# Designing a minibinder for FliW 2

The site on flagellar assembly factor FliW 2 from Desulfotalea psychrophila posed a mixed chemical problem. Aromatic and aliphatic side chains lay among loops rich in lysine and arginine, so a binder had to cover nonpolar surface while accommodating charged groups and exposed backbone.

Target sequence: MNTIKTRFGVIDYDPANLLLFPNGLVGLPHLRNFIVMPNKKEGPLFWIQSVDDPDMAFVLTDPNNFFPDYQIQPGKDEHTTLGISGSDEYFILSVVTVPADQKITLNLAAPIIFTPTNNRAVQVILGGDGYSTKTPLPTVKRHERRSVVNE

Starting binder, a helical protein of 85 residues: SEAAFAIAEMPFYDFVLEAYIGVELEEVKETARETVEHLKKNLSKEDIKRLRKEALGIYKANGDSLEPEYREIFKELLKAIKELE

Backbone model:
Amino acid sequence: MNTIKTRFGVIDYDPANLLLFPNGLVGLPHLRNFIVMPNKKEGPLFWIQSVDDPDMAFVLTDPNNFFPDYQIQPGKDEHTTLGISGSDEYFILSVVTVPADQKITLNLAAPIIFTPTNNRAVQVILGGDGYSTKTPLPTVKRHERRSVVNE
Amino acid sequence: SEAAFAIAEMPFYDFVLEAYIGVELEEVKETARETVEHLKKNLSKEDIKRLRKEALGIYKANGDSLEPEYREIFKELLKAIKELE
């Protein structure tokens, strides 16, 4: 068991359970190892805390809760980085920003691909100009939403 | 700050996104109650005041995007947090 002192206090963690980004985050290549906290079984958020920089933490969510047509497939480089084959399970996550006086946004331009197979993730910059790093959440009508509890 | 402190703030952010997603109303109400309970047990009054101001800003900027029932729950949560100060 290791410890890290963060803005959230002293956190105990097992290095074997760290989420690994082999290439780090975009623009932050040294942030490779993350504690996932808190692990709310049915909550919409994944809070990841860097063990490489105690001041760095990020909030992630499944973008399909808001943008059902947003679909990203890992390419060859991502398969290699993640250590997965075409039959392995992966998930797409977006960084969430909750500013105090602005619209909540998702980073759809640089999604994170996560695999539970070996607890690895990679952040990918999408080519082209179709997506924004600060995409405002839409107003979503209730009947078009899916319950997080049942998914 | 302690690990319990980090957990105390997370229910509020869970509540915000649950309201946007439109999670079942009873579950969102439970997350709101959990938020109040965890803030009361784990944060100083100074930190609760700071979080309330942030939460009010989030509500003012985003509340119109919520369905009316979720917006009402958010307003009740803000009132409950203010009573903790």

All structures and binding outcomes here were computed, with no affinity measurements behind them. Each candidate was made from the current lead, the best design up to that point, and compared with it.

## V16I/E18Q/N62S

With V16I/E18Q/N62S applied, predicted binding was reduced. Binder N62 had hydrogen-bonded to the backbone of target Q102 and I104, which the shorter serine scarcely reached. Binder Q18 lacked the glutamate's salt bridge to target K40, although I16 packed against target I104 in the shifted pose. The lost polar bonds plausibly outweighed that gain, and the starting design remained the lead.

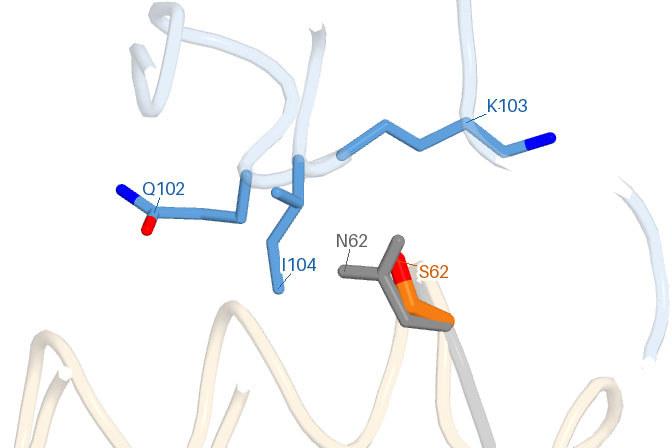
N62S is shown with the old side chain in gray, the new one in orange, and target Q102, K103 and I104 in blue. Each close-up shows one of several predicted models, with close polar atoms joined by dashes; the text goes by what most predictions agree on, which may be fewer bonds.

## Y20F/T31Y/Y70W

The set Y20F/T31Y/Y70W was predicted to underperform the current lead. Binder Y20 had rested on target F66 and L137, Y70 had lain against target R142, and T31 had grazed target K40. The candidate could not be placed reliably on the target, so no new contacts were available to explain the loss.

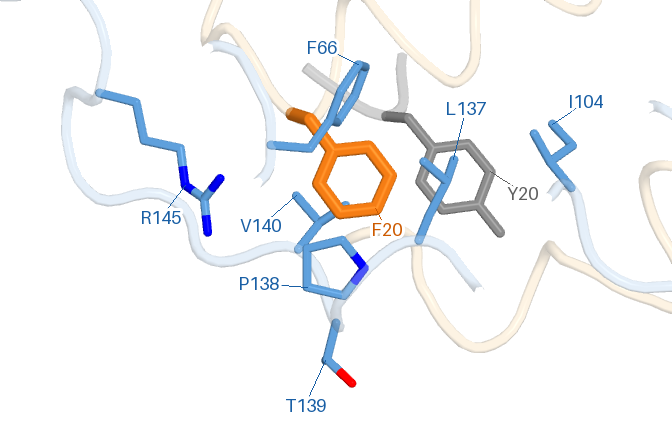
Y20F is shown with target residues including F66, I104, L137 and V140.

## S65T

The S65T variant showed essentially unchanged binding in the prediction. Serine had only brushed target T139, whereas threonine, with its extra methyl group, packed against target V140. The pose shifted, adding contacts near the binder's N-terminus but breaking the salt bridge from binder E18 to target K40. These changes may have cancelled, and the replacement was not kept.

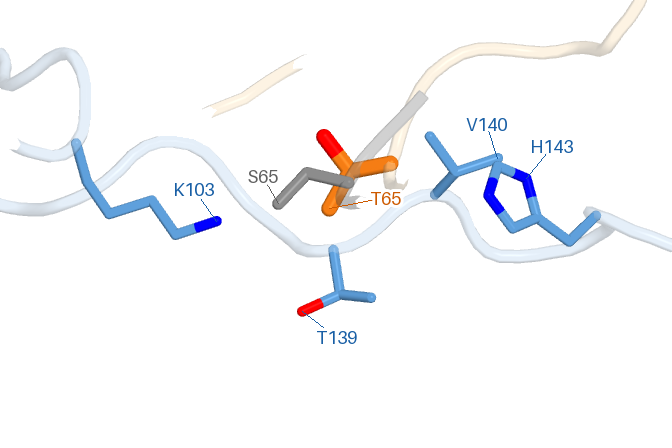
S65T is shown with target K103, T139, V140 and H143.

## Y13W/N62T/Y70E

The Y13W/N62T/Y70E variant was expected to bind less tightly than the current lead. Binder Y13 had made slight contact with target L45, N62 had bonded to the target backbone, and Y70 had leaned on target R142. Threonine cannot reproduce the bonding geometry of an asparagine amide, but with three replacements and no dependable pose, the cause stayed uncertain.

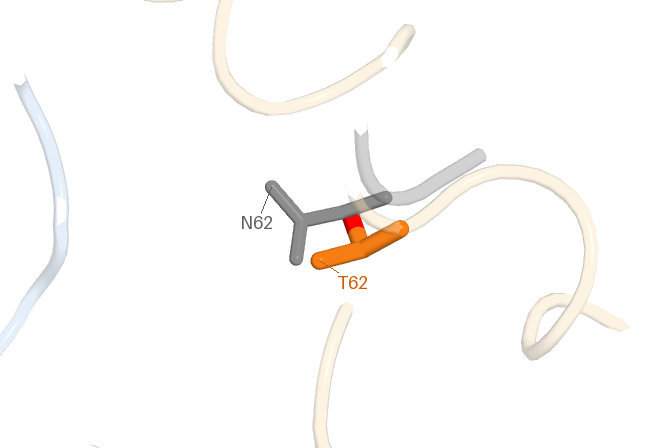
N62T is shown with the old binder laid onto the new pose and no target residue near enough to draw.

## E2N/L17Q

All told, the E2N/L17Q variant was modelled as binding about as well as the current lead. Binder L17 had packed against target P44 and L45. In a different pose, Q17 hydrogen-bonded to target Q123 and the backbone of target V26, while binder position 2, formerly unengaged, met target W47. The polar side chain apparently found other partners without a net benefit, so the lead stood.

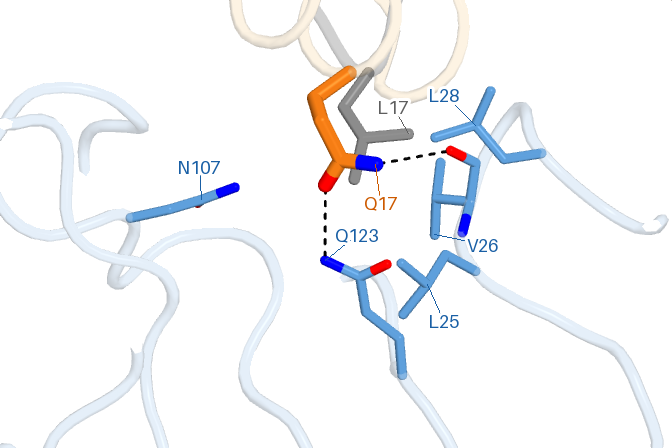
L17Q is shown near target residues including V26 and Q123, with the old binder laid onto the new pose.

## A6G/L17I

With A6G/L17I applied, predicted binding was greatly enhanced. Binder position 17 kept target L45 and exchanged P44 for I104, while glycine at position 6 largely gave up alanine's contact with target F8. Elsewhere, binder M10 gained packing with target M37, Y13 with target V98, and E67 bonded to the backbone of target R142.

Removing a methyl group and moving a side-chain branch may have let the first helix seat better, though neither replacement was tested alone. Both were carried forward.

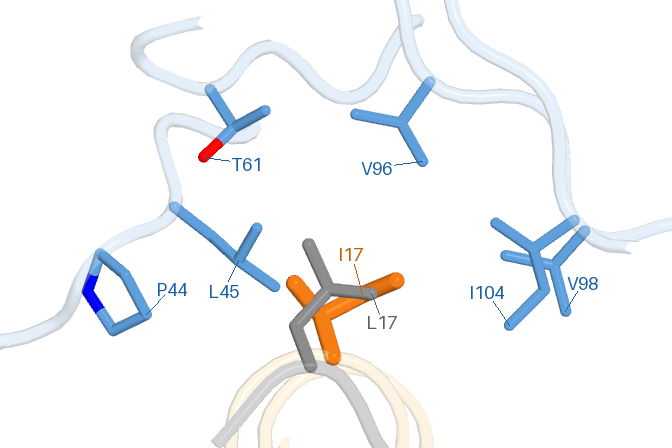
L17I is shown with target residues including P44, L45, V98 and I104.

## A3M/I21Y

The pair A3M/I21Y fell short of the current lead in predicted binding. Binder Y21 retained isoleucine's contacts with target P44, N65 and F66 and added a hydrogen bond to target R145. Binder M3 just reached target A57, where alanine had had no steady partner. However, packing was lost between binder N62 and target K103, and between binder E67 and target R142. The added bulk may have disturbed the fit, and neither replacement was retained.

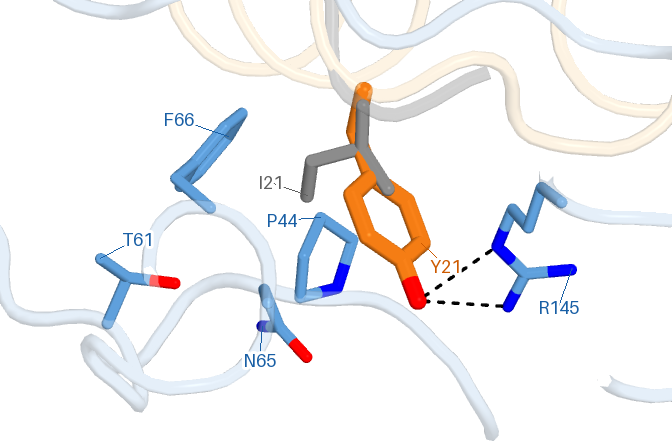
I21Y is shown with target P44, T61, N65, F66 and R145.

## E24D

The E24D variant showed about the same computed binding. This binder loop position had lacked a stable target contact, and aspartate only skimmed target R142. Contacts appeared near the binder's N-terminus while binder E67 lost its hold on target R142. Conserving charge at a peripheral position seemed to matter little, and the lead was unchanged.

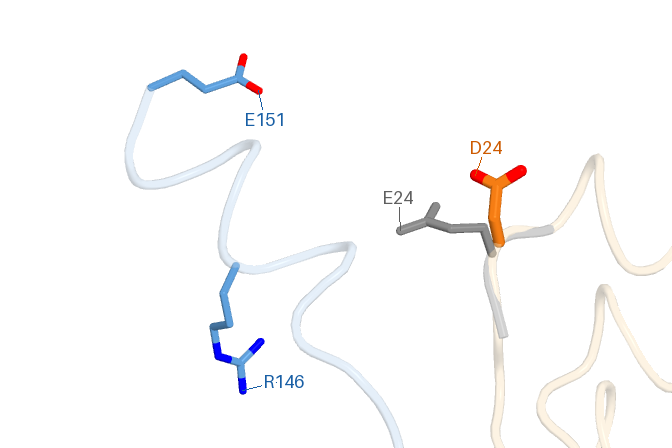
E24D is shown with target R146 and E151.

## E2A/I21D

The E2A/I21D variant was expected to bind far less tightly than the current lead. Binder D21 still met target N65 and F66 but lost P44, while the previously unengaged position 2 made only glancing contacts. The pose shifted, separating binder M10 from target M37 and binder Y13 from target V98. A likely cost was stripping water from a carboxylate beside nonpolar residues, although I21D was not isolated.

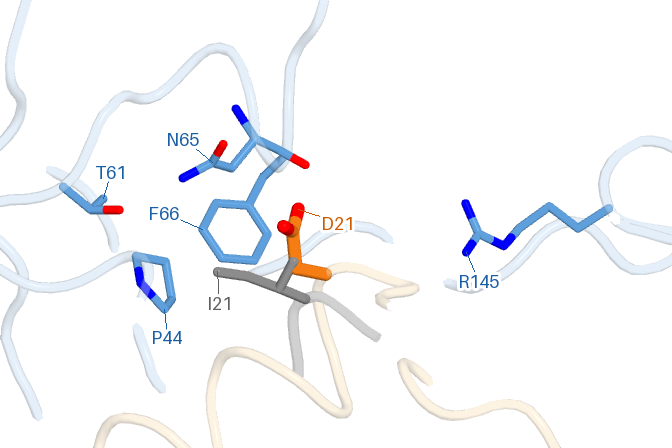
I21D is shown with target P44, T61, N65, F66 and R145.

## Y20I/I58E

Overall, the Y20I/I58E variant was predicted to bind much more weakly. Binder Y20 had covered target F66, I104 and L137, and binder I58 had packed against target V98. No trustworthy pose emerged for the candidate. Removing a broad aromatic face or charging a hydrophobic contact could each have contributed, and both replacements were discarded.

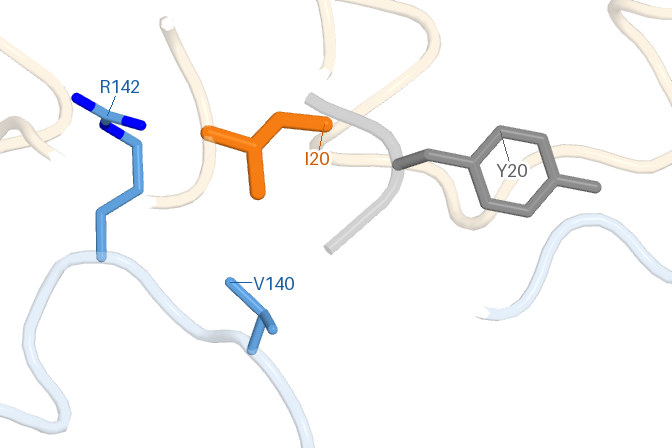
Y20I is shown near target V140 and R142, with the old binder laid onto the new pose.

## Y20F/I21L/L51F

With Y20F/I21L/L51F applied, modelled binding was enhanced. Binder F20 preserved the ring's contacts with target F66, I104 and L137, and its backbone gained a hydrogen bond to that of target V140. Binder L21 kept isoleucine's partners, and position 51 had no steady target contact before or after. The backbone of binder S65 also bonded to target T139.

Similar nonpolar shapes may have allowed a closer approach to this target loop, but the credit could not be divided. All three replacements entered the lead.

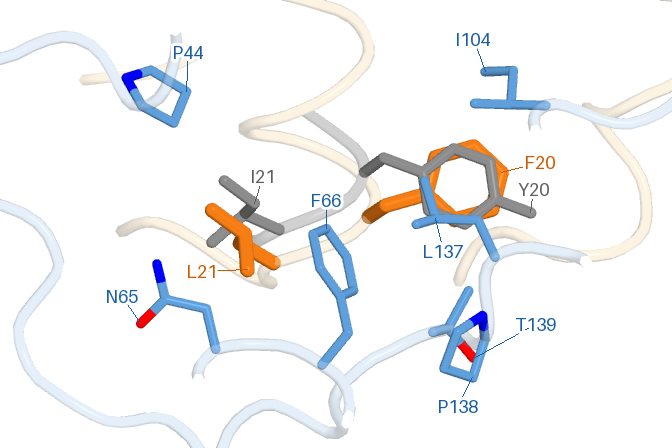
Y20F and I21L are shown with target residues including P44, N65, F66, I104 and L137.

## P11I

The single replacement P11I was predicted to outperform the current lead. Neither side chain made lasting contact with the target, but the neighboring binder M10 gained packing against target F8. Proline lacks the amide hydrogen needed for regular helical bonding, so removing it may have steadied the first helix. P11I was carried forward.

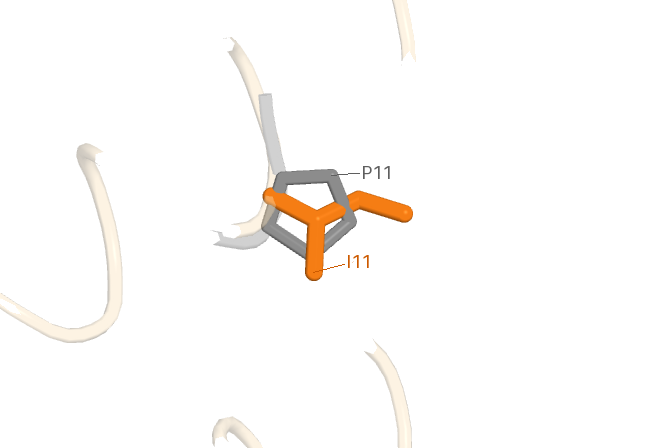
P11I is shown with no target residue close enough to draw.

## A3I/E9A/V23D

The A3I/E9A/V23D variant showed poorer predicted binding. Binder I3 added target G9 to the existing F8 contact, and binder D23 traded valine's packing on target V148 for a salt bridge with R145. Binder A9 lost the glutamate's salt bridge to target R7. With gains and losses intermixed, the contacts did not identify a cause, and the lead stood.

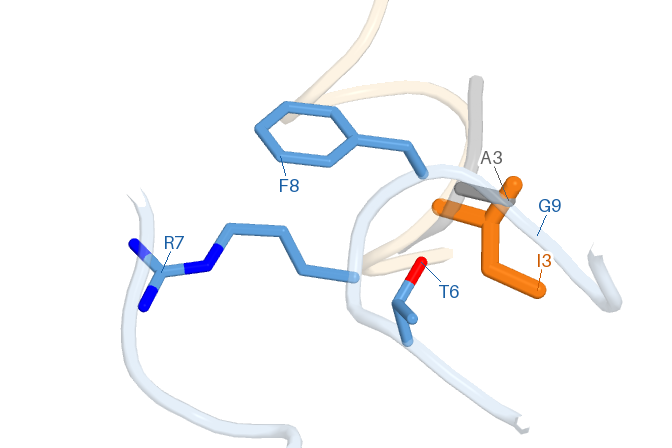
A3I is shown with target T6, R7, F8 and G9.

## E9W/T31Q

The E9W/T31Q variant was expected to bind about as tightly as the current lead. Binder W9 gave up the salt bridge to target R7 and hardly reached target W47. Binder position 31 moved its hydrogen bond from target K41 to K40, and binder D14 gained one to target N39. The R7 bridge therefore appeared replaceable, but the candidate was not adopted.

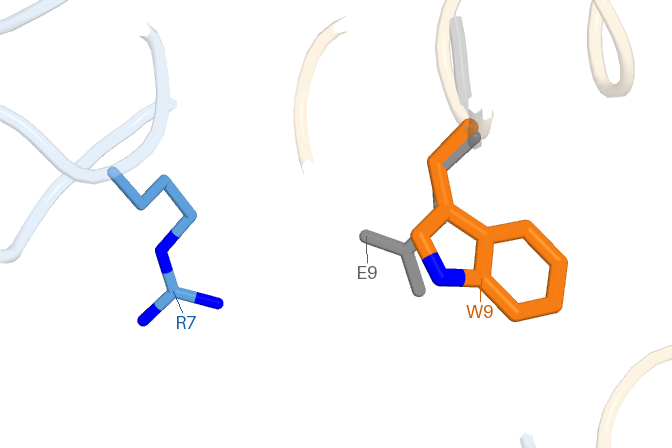
E9W is shown with target R7.

## Y13V/L21F

All told, the Y13V/L21F variant was computed to bind more weakly. Binder V13 retained tyrosine's partners, target W47 and V98, while binder F21 kept target N65 and F66 but lost P44. Despite some gains elsewhere, binder I17 also left target P44, and binder V23 left target V148. As with tyrosine earlier, a ring at position 21 may have fitted poorly, though shrinking position 13 could also have mattered.

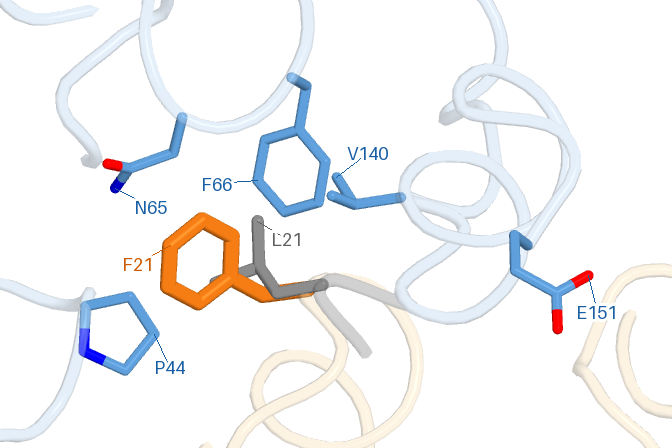
L21F is shown with target P44, N65, F66, V140 and E151.

## The resulting design

The best design carried A6G/P11I/L17I/Y20F/I21L/L51F. It was predicted to bind far better than the starting binder, with a confidently modelled interface.

Final sequence: SEAAFGIAEMIFYDFVIEAFLGVELEEVKETARETVEHLKKNLSKEDIKRFRKEALGIYKANGDSLEPEYREIFKELLKAIKELE

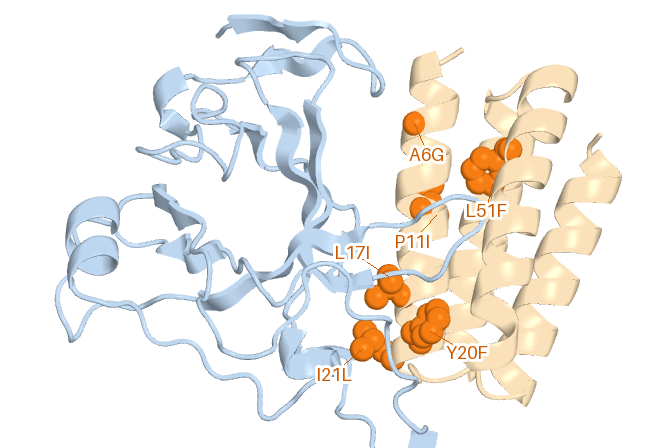
The whole final complex is shown with the target in pale blue, the binder in pale orange, and side chains that differ from the start as orange spheres.

## What this target wanted from a binder

The predictions favored a nonpolar face on the binder's first helix. M10 and Y13 together covered target F8, M37, W47 and V98. Branched aliphatic residues at binder positions 17 and 21 suited the patch around target P44, L45 and F66, while an aromatic ring at position 20 spanned target F66, I104 and L137. Isoleucine was preferred to proline at binder position 11, even without direct contact.

Beyond that helix, the favored design kept a hydrophobic I58 against target V98 and A100, the N62 amide bonded to the backbone of target Q102 and I104, and Y70 against target R142. Binder glutamates paired with surrounding target lysines and arginines, although individual salt bridges could be lost without a clear predicted penalty.

The predictions disfavored candidates with an acid at binder position 21 or 58, a ring at 21, no ring at 20, or a small hydroxyl side chain at 62. Each of those replacements came with others, so they remained inferred risks to avoid.